Interviewer: How does a nanobody grip a surface where acidic side chains lie beside exposed aromatic rings? The target is ribosome-binding factor A from Methylobacterium.

Target sequence: MVDTEITPALKDAIETVIRQELGRFGIAQVEAIGTEDHDGDPVIRVLVHYSHADAEPDPKVASETITKLNDRLFELKEPRFAYISHDVPEVVRRRRGRP

Starting nanobody: QVQLVESGGGSVQAGGSLRLSCAASGTTLSRFAMGWFRQAPGKEREGVAALREALGKTYYADSVKGRFTVSLDNAKNTVYLQMNSLKPEDTALYYCAAGFLHGRSALRADGMNYWGQGTQVTVSA

The two are predicted to dock like this:
């Protein structure tokens, strides 16, 4: 049976890595939930909410963050891998002169 | 400095067996999803086997299921591909790779972090 919960200690460890690696981009909130991929394998979804619309980290920083996060999870004996979704605030962009 | 070094390739007649090895330095392989990939001339690189040691899960391409077995020896920090009942169609350059991919996505080459140099397997009719 797959345990999908994220303990407070695990959440804290995840948030620590996220703020260390991505904090300079202005983080409003970090969420972490246990879920499953389409094959039924357990994963951790980490959602990083940024404070500013132009705060998105570049692909290299994002990739290095994934590596550091999964290394930390391994040190904690956590068998799930984490993946990170980056959520920037909406910039209101609509087509001018729509339909 | 993470390095992956494949060995064990060679020539064998159809029906034969080979065991490929991928030894790692600079890291501990059990922290990754480990994959074996192959590329024949003129074809796209394809995943043939993957292992997620921490979850106790393995994944195989349909074309090799029942014939190939992937395993990891933590003490030697080495992943293996046992290839039995080899066919001429298995002729390819075989690569070991490591990444943080889950499920059958570990059979896809995009997203793997580290790659070996490859070892040639040639299966004659």
């Amino acid at each position: 049976m797959v345990d999908t919960e994220i303990t407070p200690a695990l959440k804290d460890a995840i948030e620590t890595v996220i703020r260390q690696e991505l904090g300079r981009f202005g983080i409003a909130q970090v969420e972490a939930i246990g879920t499953e991929d389409h094959d039924g394998d357990p994963v951790i979804r980490v959602l990083v909410h940024y404070s500013h619309a132009d705060a998105e980290p570049d692909p290299k920083v994002a990739s290095e963050t994934i590596t550091k996060l999964n290394d930390r999870l391994f040190e904690l004996k956590e068998p799930r891998f984490a993946y990170i979704s980056h959520d920037v605030p909406e910039v209101v962009r609509r087509r001018r002169g729509r339909p | 400095q993470v390095q992956l070094v494949e060995s064990g390739g060679g020539s064998v007649q159809a029906g034969g067996s080979l065991r490929l090895s991928c030894a790692a330095s600079g890291t501990t392989l059990s922290r990754f999803a480990m994959g074996w990939f192959r590329q024949a001339p003129g074809k796209e690189r394809e995943g043939v086997a993957a292992l997620r040691e921490a979850l106790g899960k393995t994944y195989y391409a349909d074309s090799v299921k029942g014939r190939f077995t992937v395993s990891l020896d933590n003490a030697k920090n080495t992943v293996y591909l046992q290839m039995n009942s080899l066919k001429p169609e298995d002729t390819a350059l075989y690569y070991c790779a490591a990444g943080f991919l889950h499920g059958r996505s570990a059979l896809r080459a995009d997203g793997m972090n580290y790659w070996g140099q490859g070892t040639q397997v040639t299966v004659s009719a």

Designer: It has to pair with the charges while covering the rings. The target offers an acidic stretch from D37 to D41, a helix bearing T67, N70, D71 and F74, and a loop with P79 and F81. Every structure and binding verdict here is a prediction from modelling, not a measurement. Numbering is sequential along each chain, with no antibody scheme.

Interviewer: The first variant edits the binder's CDR2 with A54->P + L55->P. What happens?

Designer: The modelled interaction gets much weaker. Originally both residues rest on target P79, and L55 also reaches P42, but the variant finds no reliable pose. Consecutive prolines restrict the backbone and may distort the loop, though neither can be blamed individually.

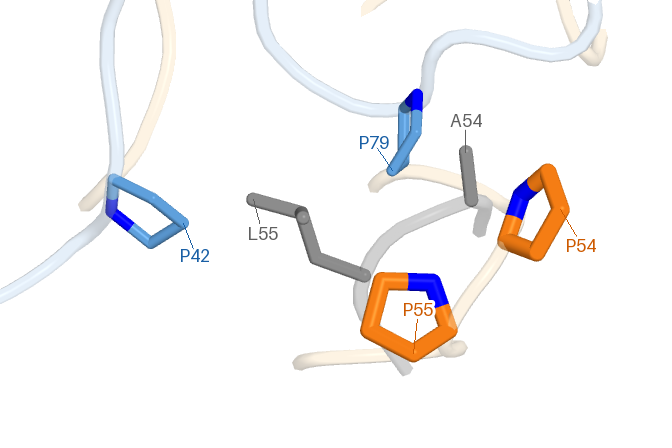
Binder edits A54->P + L55->P are overlaid on the earlier pose near target P42 and P79, with old side chains gray, new ones orange and target residues blue. These views use one predicted model apiece and draw its polar contacts as dashes; the text counts only contacts that most of the models share.

Interviewer: What about F32->I in CDR1 + L101->I in CDR3?

Designer: That is predicted to be severely damaging. Both original residues only graze target F81, yet the variant has no convincing placement. Isoleucine branches close to the backbone, so it might disturb loop shape despite staying hydrophobic.

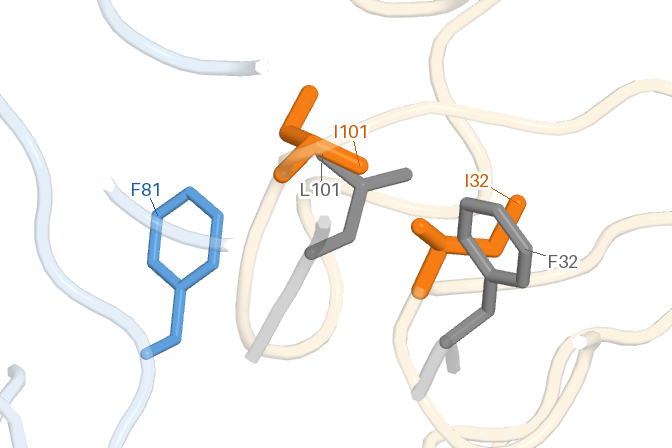
Binder edits F32->I + L101->I are shown with target F81.

Interviewer: And S30->K, in CDR1?

Designer: It is predicted to be tolerated, with essentially no change. Serine and lysine alike just brush target F74, and the added charge finds no partner. The starting design remains the current lead.

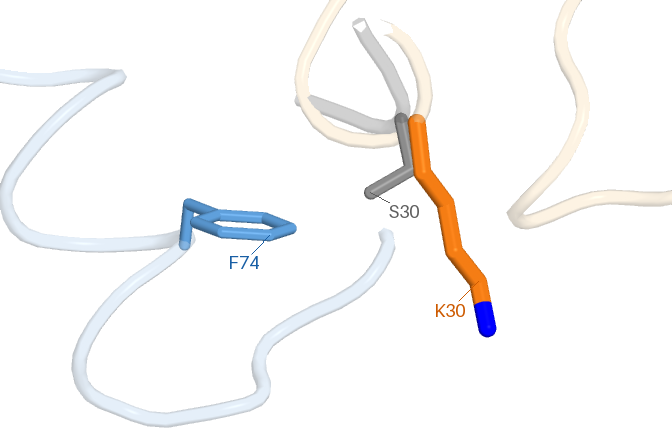
Binder edit S30->K is shown with target F74.

Interviewer: How does Y59->H in CDR2 + G103->K in CDR3 fare?

Designer: The modelled interaction stays about level, and the pair is not kept. H59 preserves tyrosine's hydrogen bond to target D41 and adds contact with D39. K103 lies against target Y83, giving up glycine's backbone bond to D41. Binder S105 and A106 gain hydrogen bonds to D39, but binder R52, K57 and H102 lose polar links to P79, D41 and D37, respectively. Gains and losses seem to cancel.

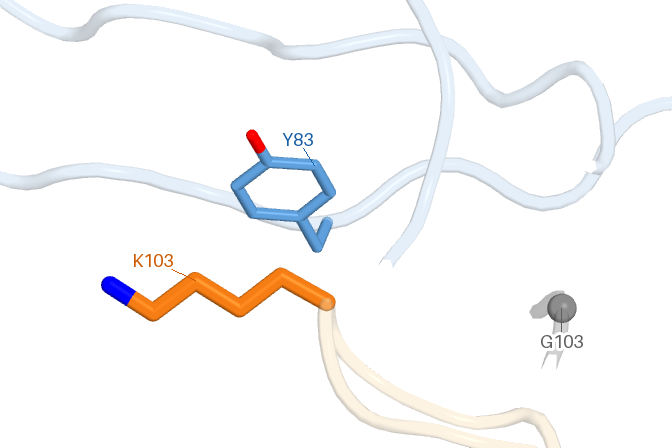
Binder edit G103->K is shown near target Y83, with the old binder overlaid on the new pose.

Interviewer: What does F100->Y do in CDR3?

Designer: The modelled interaction gets stronger, and this becomes the current lead. Phenylalanine sits against target T67, N70 and F81. Tyrosine keeps all of that and also touches and hydrogen-bonds to D71, although binder L55 slips off P79. The new hydroxyl is the likely benefit, since it meets a carboxylate without sacrificing the ring.

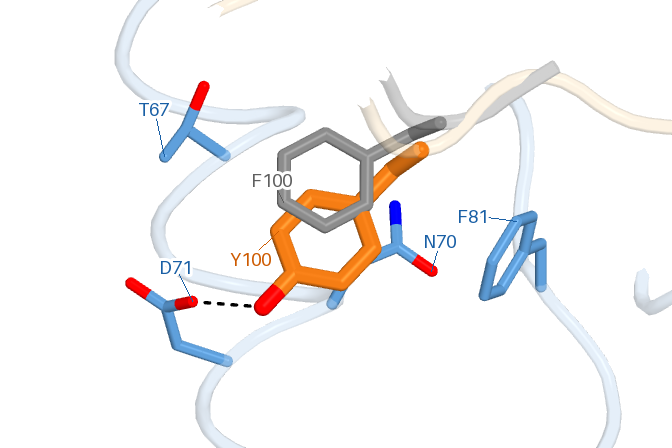
Binder edit F100->Y is shown with target T67, N70, D71 and F81.

Interviewer: Staying in CDR3, what about G99->Q + Y100->A?

Designer: The prediction is heavy damage, with no dependable pose. Alanine lacks both the ring that covers the target's helix and F81 and the hydroxyl that bonds to D71. Glutamine also adds bulk where glycine only skims F81, so either edit could be responsible.

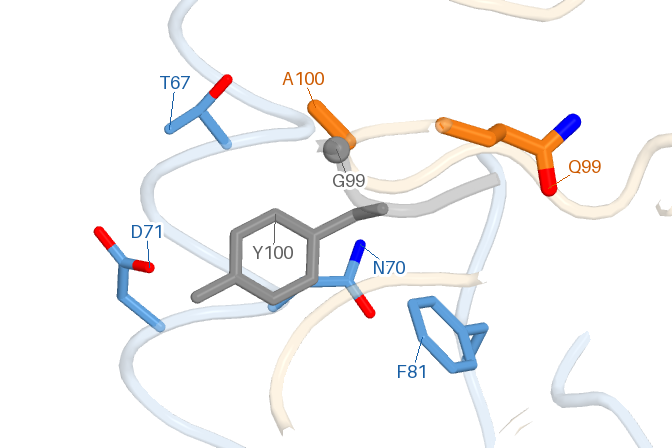
Binder edits G99->Q + Y100->A are shown with target T67, N70, D71 and F81.

Interviewer: And R31->S in CDR1 + Y100->R?

Designer: Modelled binding weakens sharply, and the complex no longer settles. In the current lead, R31 forms a salt bridge with target D71 and lies against F74, which serine is probably too short to do. Arginine at 100 could in principle pair with D71, but may fit poorly where the ring sits.

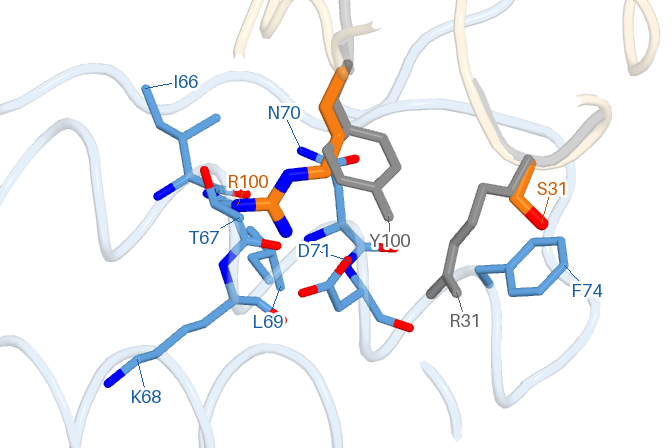
Binder edits R31->S + Y100->R are overlaid on the earlier pose beside the target helix, including T67, N70, D71 and F74.

Interviewer: What comes of A54->G alone?

Designer: It is predicted to be very damaging. Alanine makes only slight contact with target P79 in the current lead, yet glycine leaves no credible pose. That contact hardly explains so large an effect; perhaps glycine makes CDR2 too flexible.

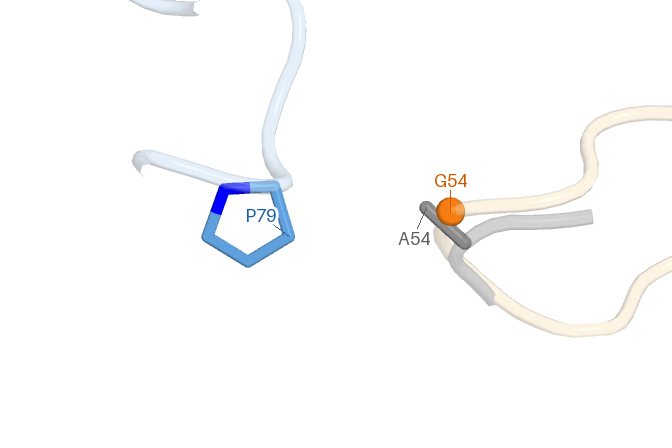
Binder edit A54->G is shown with target P79.

Interviewer: How about L29->I in CDR1 + Y59->K in CDR2?

Designer: This pair is predicted to be advantageous, and both edits join Y100 in the current lead. Position 29 has no consistent target contact either way. Position 59 trades tyrosine's hydrogen bond to target D41 for lysine lying against D39, plausibly a good charge match.

Elsewhere, binder L55 gains contact with target D41, L101 with F81, and H102 with I66 as it leaves D37. Binder Y100 loses packing against D71 but keeps the hydrogen bond. Neither edit can take sole credit.

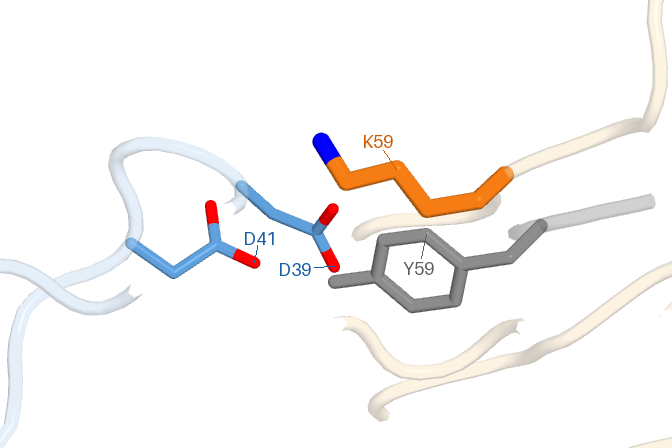
Binder edit Y59->K is shown with target D39 and D41.

Interviewer: What is the verdict on L55->F in CDR2 + R104->S in CDR3?

Designer: The modelled interaction becomes far weaker. F55 keeps leucine's contacts with target P42 and P79 but exchanges D41 for R80. R104 only skirts target D37 and H38, whereas S104 bonds to D39 through its backbone. Binder H102 reaches target F81, but binder A33 and L101 lose it, and A54 leaves P79. That lost packing, or the lost positive charge near the acidic stretch, may outweigh the new bond.

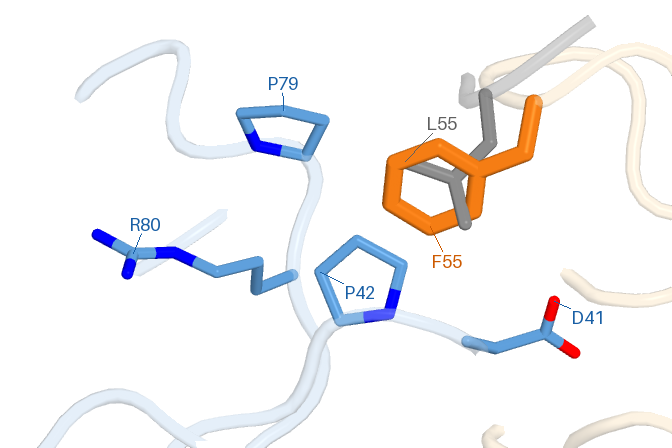
Binder edit L55->F is shown with target D41, P42, P79 and R80.

Interviewer: And F32->Y + R104->S?

Designer: A large loss is predicted here too. Position 32 stays at the fringe of target F81, while S104 bonds to D39 through both backbone and side chain. Binder H102 moves from target I66 to F81, L101 loses F81, and L55 loses D41. R104->S is common to both weakened variants, which makes it a suspect, though it never appears alone.

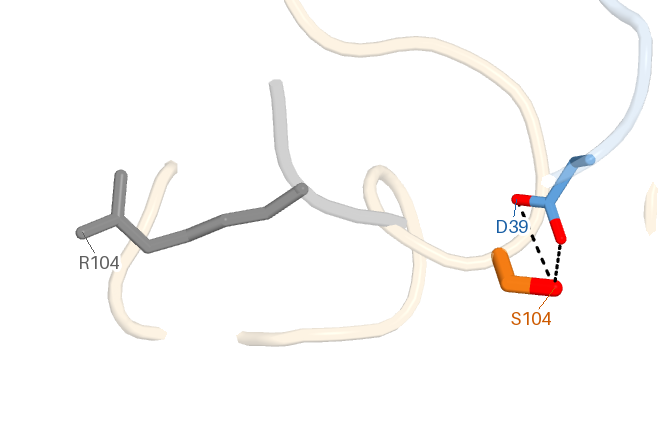
Binder edit R104->S is shown near target D39, with the old binder overlaid on the new pose.

Interviewer: What happens with F32->W + A33->V, both in CDR1?

Designer: Predicted binding falls steeply. Position 32 still only grazes target F81, and valine rests on that ring as alanine does. Binder R52 gains a salt bridge to target D37, but binder A54 loses P79 and L101 loses F81. The extra bulk may nudge neighbouring loops out of place.

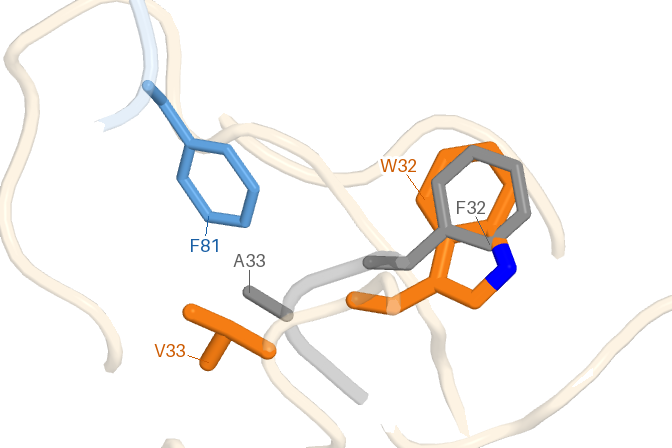
Binder edits F32->W + A33->V are shown with target F81.

Interviewer: How does R31->P + Y100->R turn out?

Designer: It is predicted to be highly damaging, leaving no trustworthy pose. Proline cannot reproduce arginine's salt bridge to target D71, and the tyrosine that bonds to the same aspartate goes too. Both of D71's established partners change at once, so their effects cannot be separated.

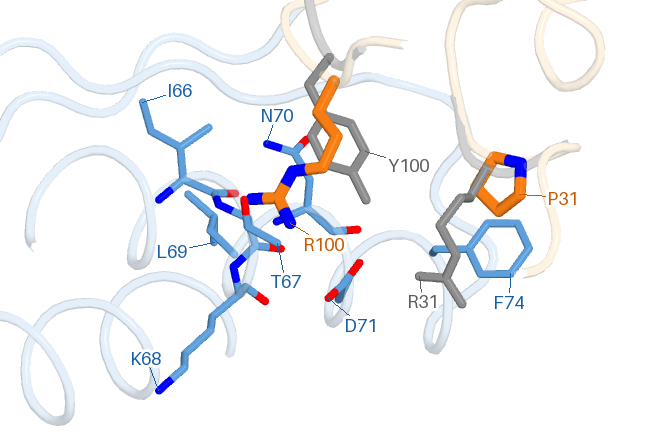
Binder edits R31->P + Y100->R are overlaid on the earlier pose near target T67, N70, D71 and F74.

Interviewer: What about R31->H + G99->I?

Designer: The modelled interaction is much weaker, and no clear pose emerges despite Y100 being retained. Histidine is shorter than arginine and mostly neutral, so it probably substitutes poorly against target D71 and F74. Isoleucine may also crowd the spot where glycine passes F81.

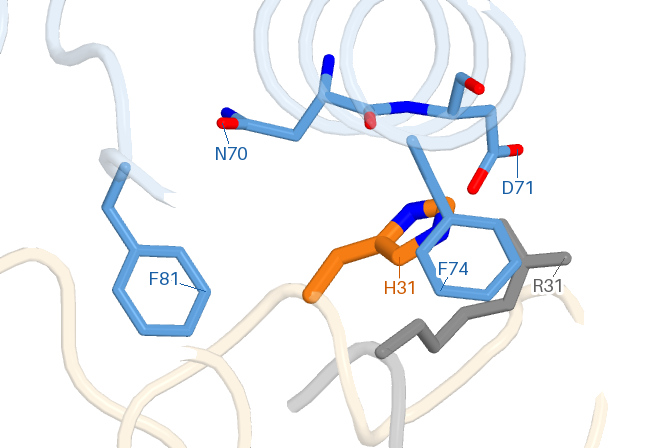
Binder edit R31->H is shown with target N70, D71, F74 and F81.

Interviewer: And Y100->R + S105->T, within CDR3?

Designer: Severe damage is predicted, again without a settled pose. Threonine keeps the hydroxyl with which serine can bond to target D39, though it adds a branch. Arginine removes the ring lying on T67, N70 and F81. With R31 intact this time, suspicion of Y100->R grows, but its partner edit could still contribute.

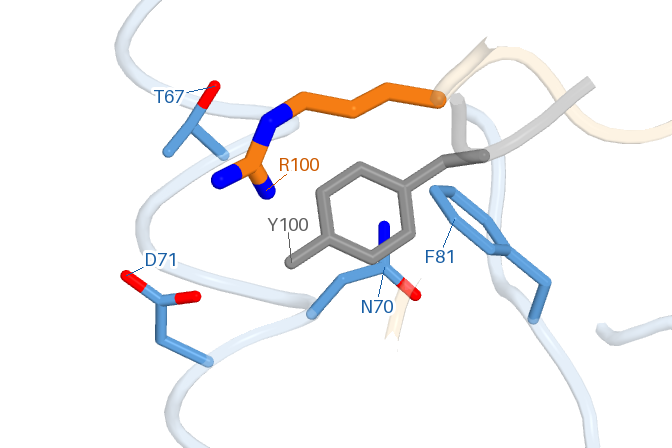
Binder edit Y100->R is shown with target T67, N70, D71 and F81.

Interviewer: What does F32->Y + N113->D give?

Designer: The modelled interaction strengthens, so both edits enter the current lead. The contacts do not explain why: position 32 still just brushes target F81, and 113, in CDR3, has no lasting target contact before or after. An effect on the binder's own loops is possible. Tyrosine at 32 evidently can be accommodated, which points further toward R104->S in the earlier pairing.

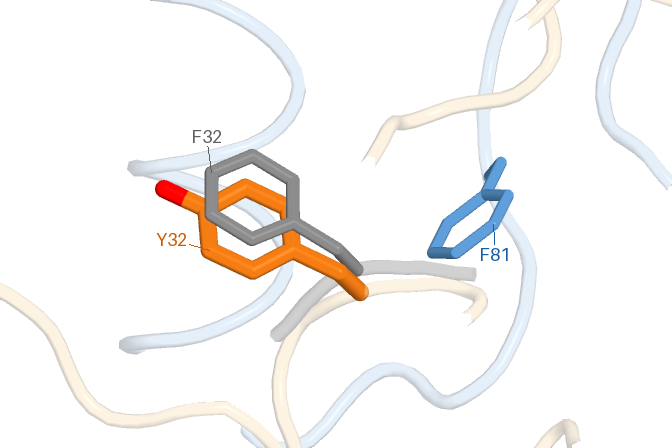
Binder edit F32->Y is shown with target F81.

Interviewer: Which design is best overall?

Designer: The one carrying L29->I + F32->Y + Y59->K + F100->Y + N113->D. Its predicted interaction is far stronger than the starting design's, though the modelled interface is only moderately certain.

Final nanobody: QVQLVESGGGSVQAGGSLRLSCAASGTTISRYAMGWFRQAPGKEREGVAALREALGKTKYADSVKGRFTVSLDNAKNTVYLQMNSLKPEDTALYYCAAGYLHGRSALRADGMDYWGQGTQVTVSA

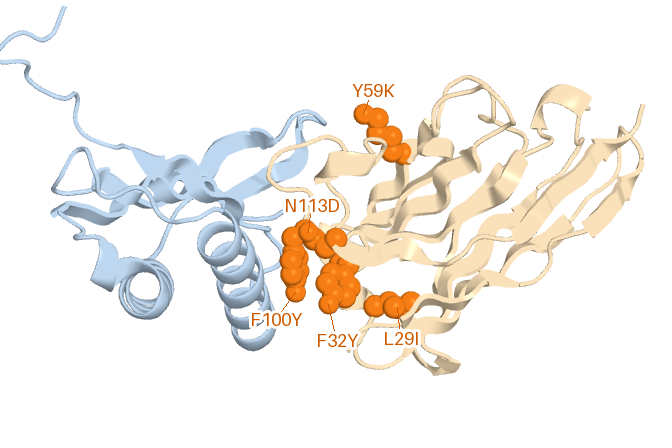
The whole final complex is shown with the target pale blue, the binder pale orange and side chains that differ from the start as orange spheres.

Interviewer: So what does this target want from a binder?

Designer: The predictions favor tyrosine at binder position 100, with its ring on target T67, N70 and F81 and a hydrogen bond to D71. Beside it, binder R31 pairs with D71 and covers F74. Binder A33, R52 and L101 surround target F81, while R52 bonds to the backbone of P79 and the small A54 rests against that proline.

Along the acidic stretch, the predictions favor positive charge and hydrogen-bond donors. In the final model, binder K57 and K59 form salt bridges with target D41 and D39, S105 and the A106 backbone bond to D39, and L55 lies against D41 and P42.

They argue against glycine at binder position 54 and, less directly because the edits come in pairs, against prolines at 54 and 55, bulk at 99, or losing R31, R104 or the ring at 100. An added hydrogen bond or salt bridge is not enough: variants that gain one while shedding packing around target P79 and F81 can still be predicted to bind much more weakly.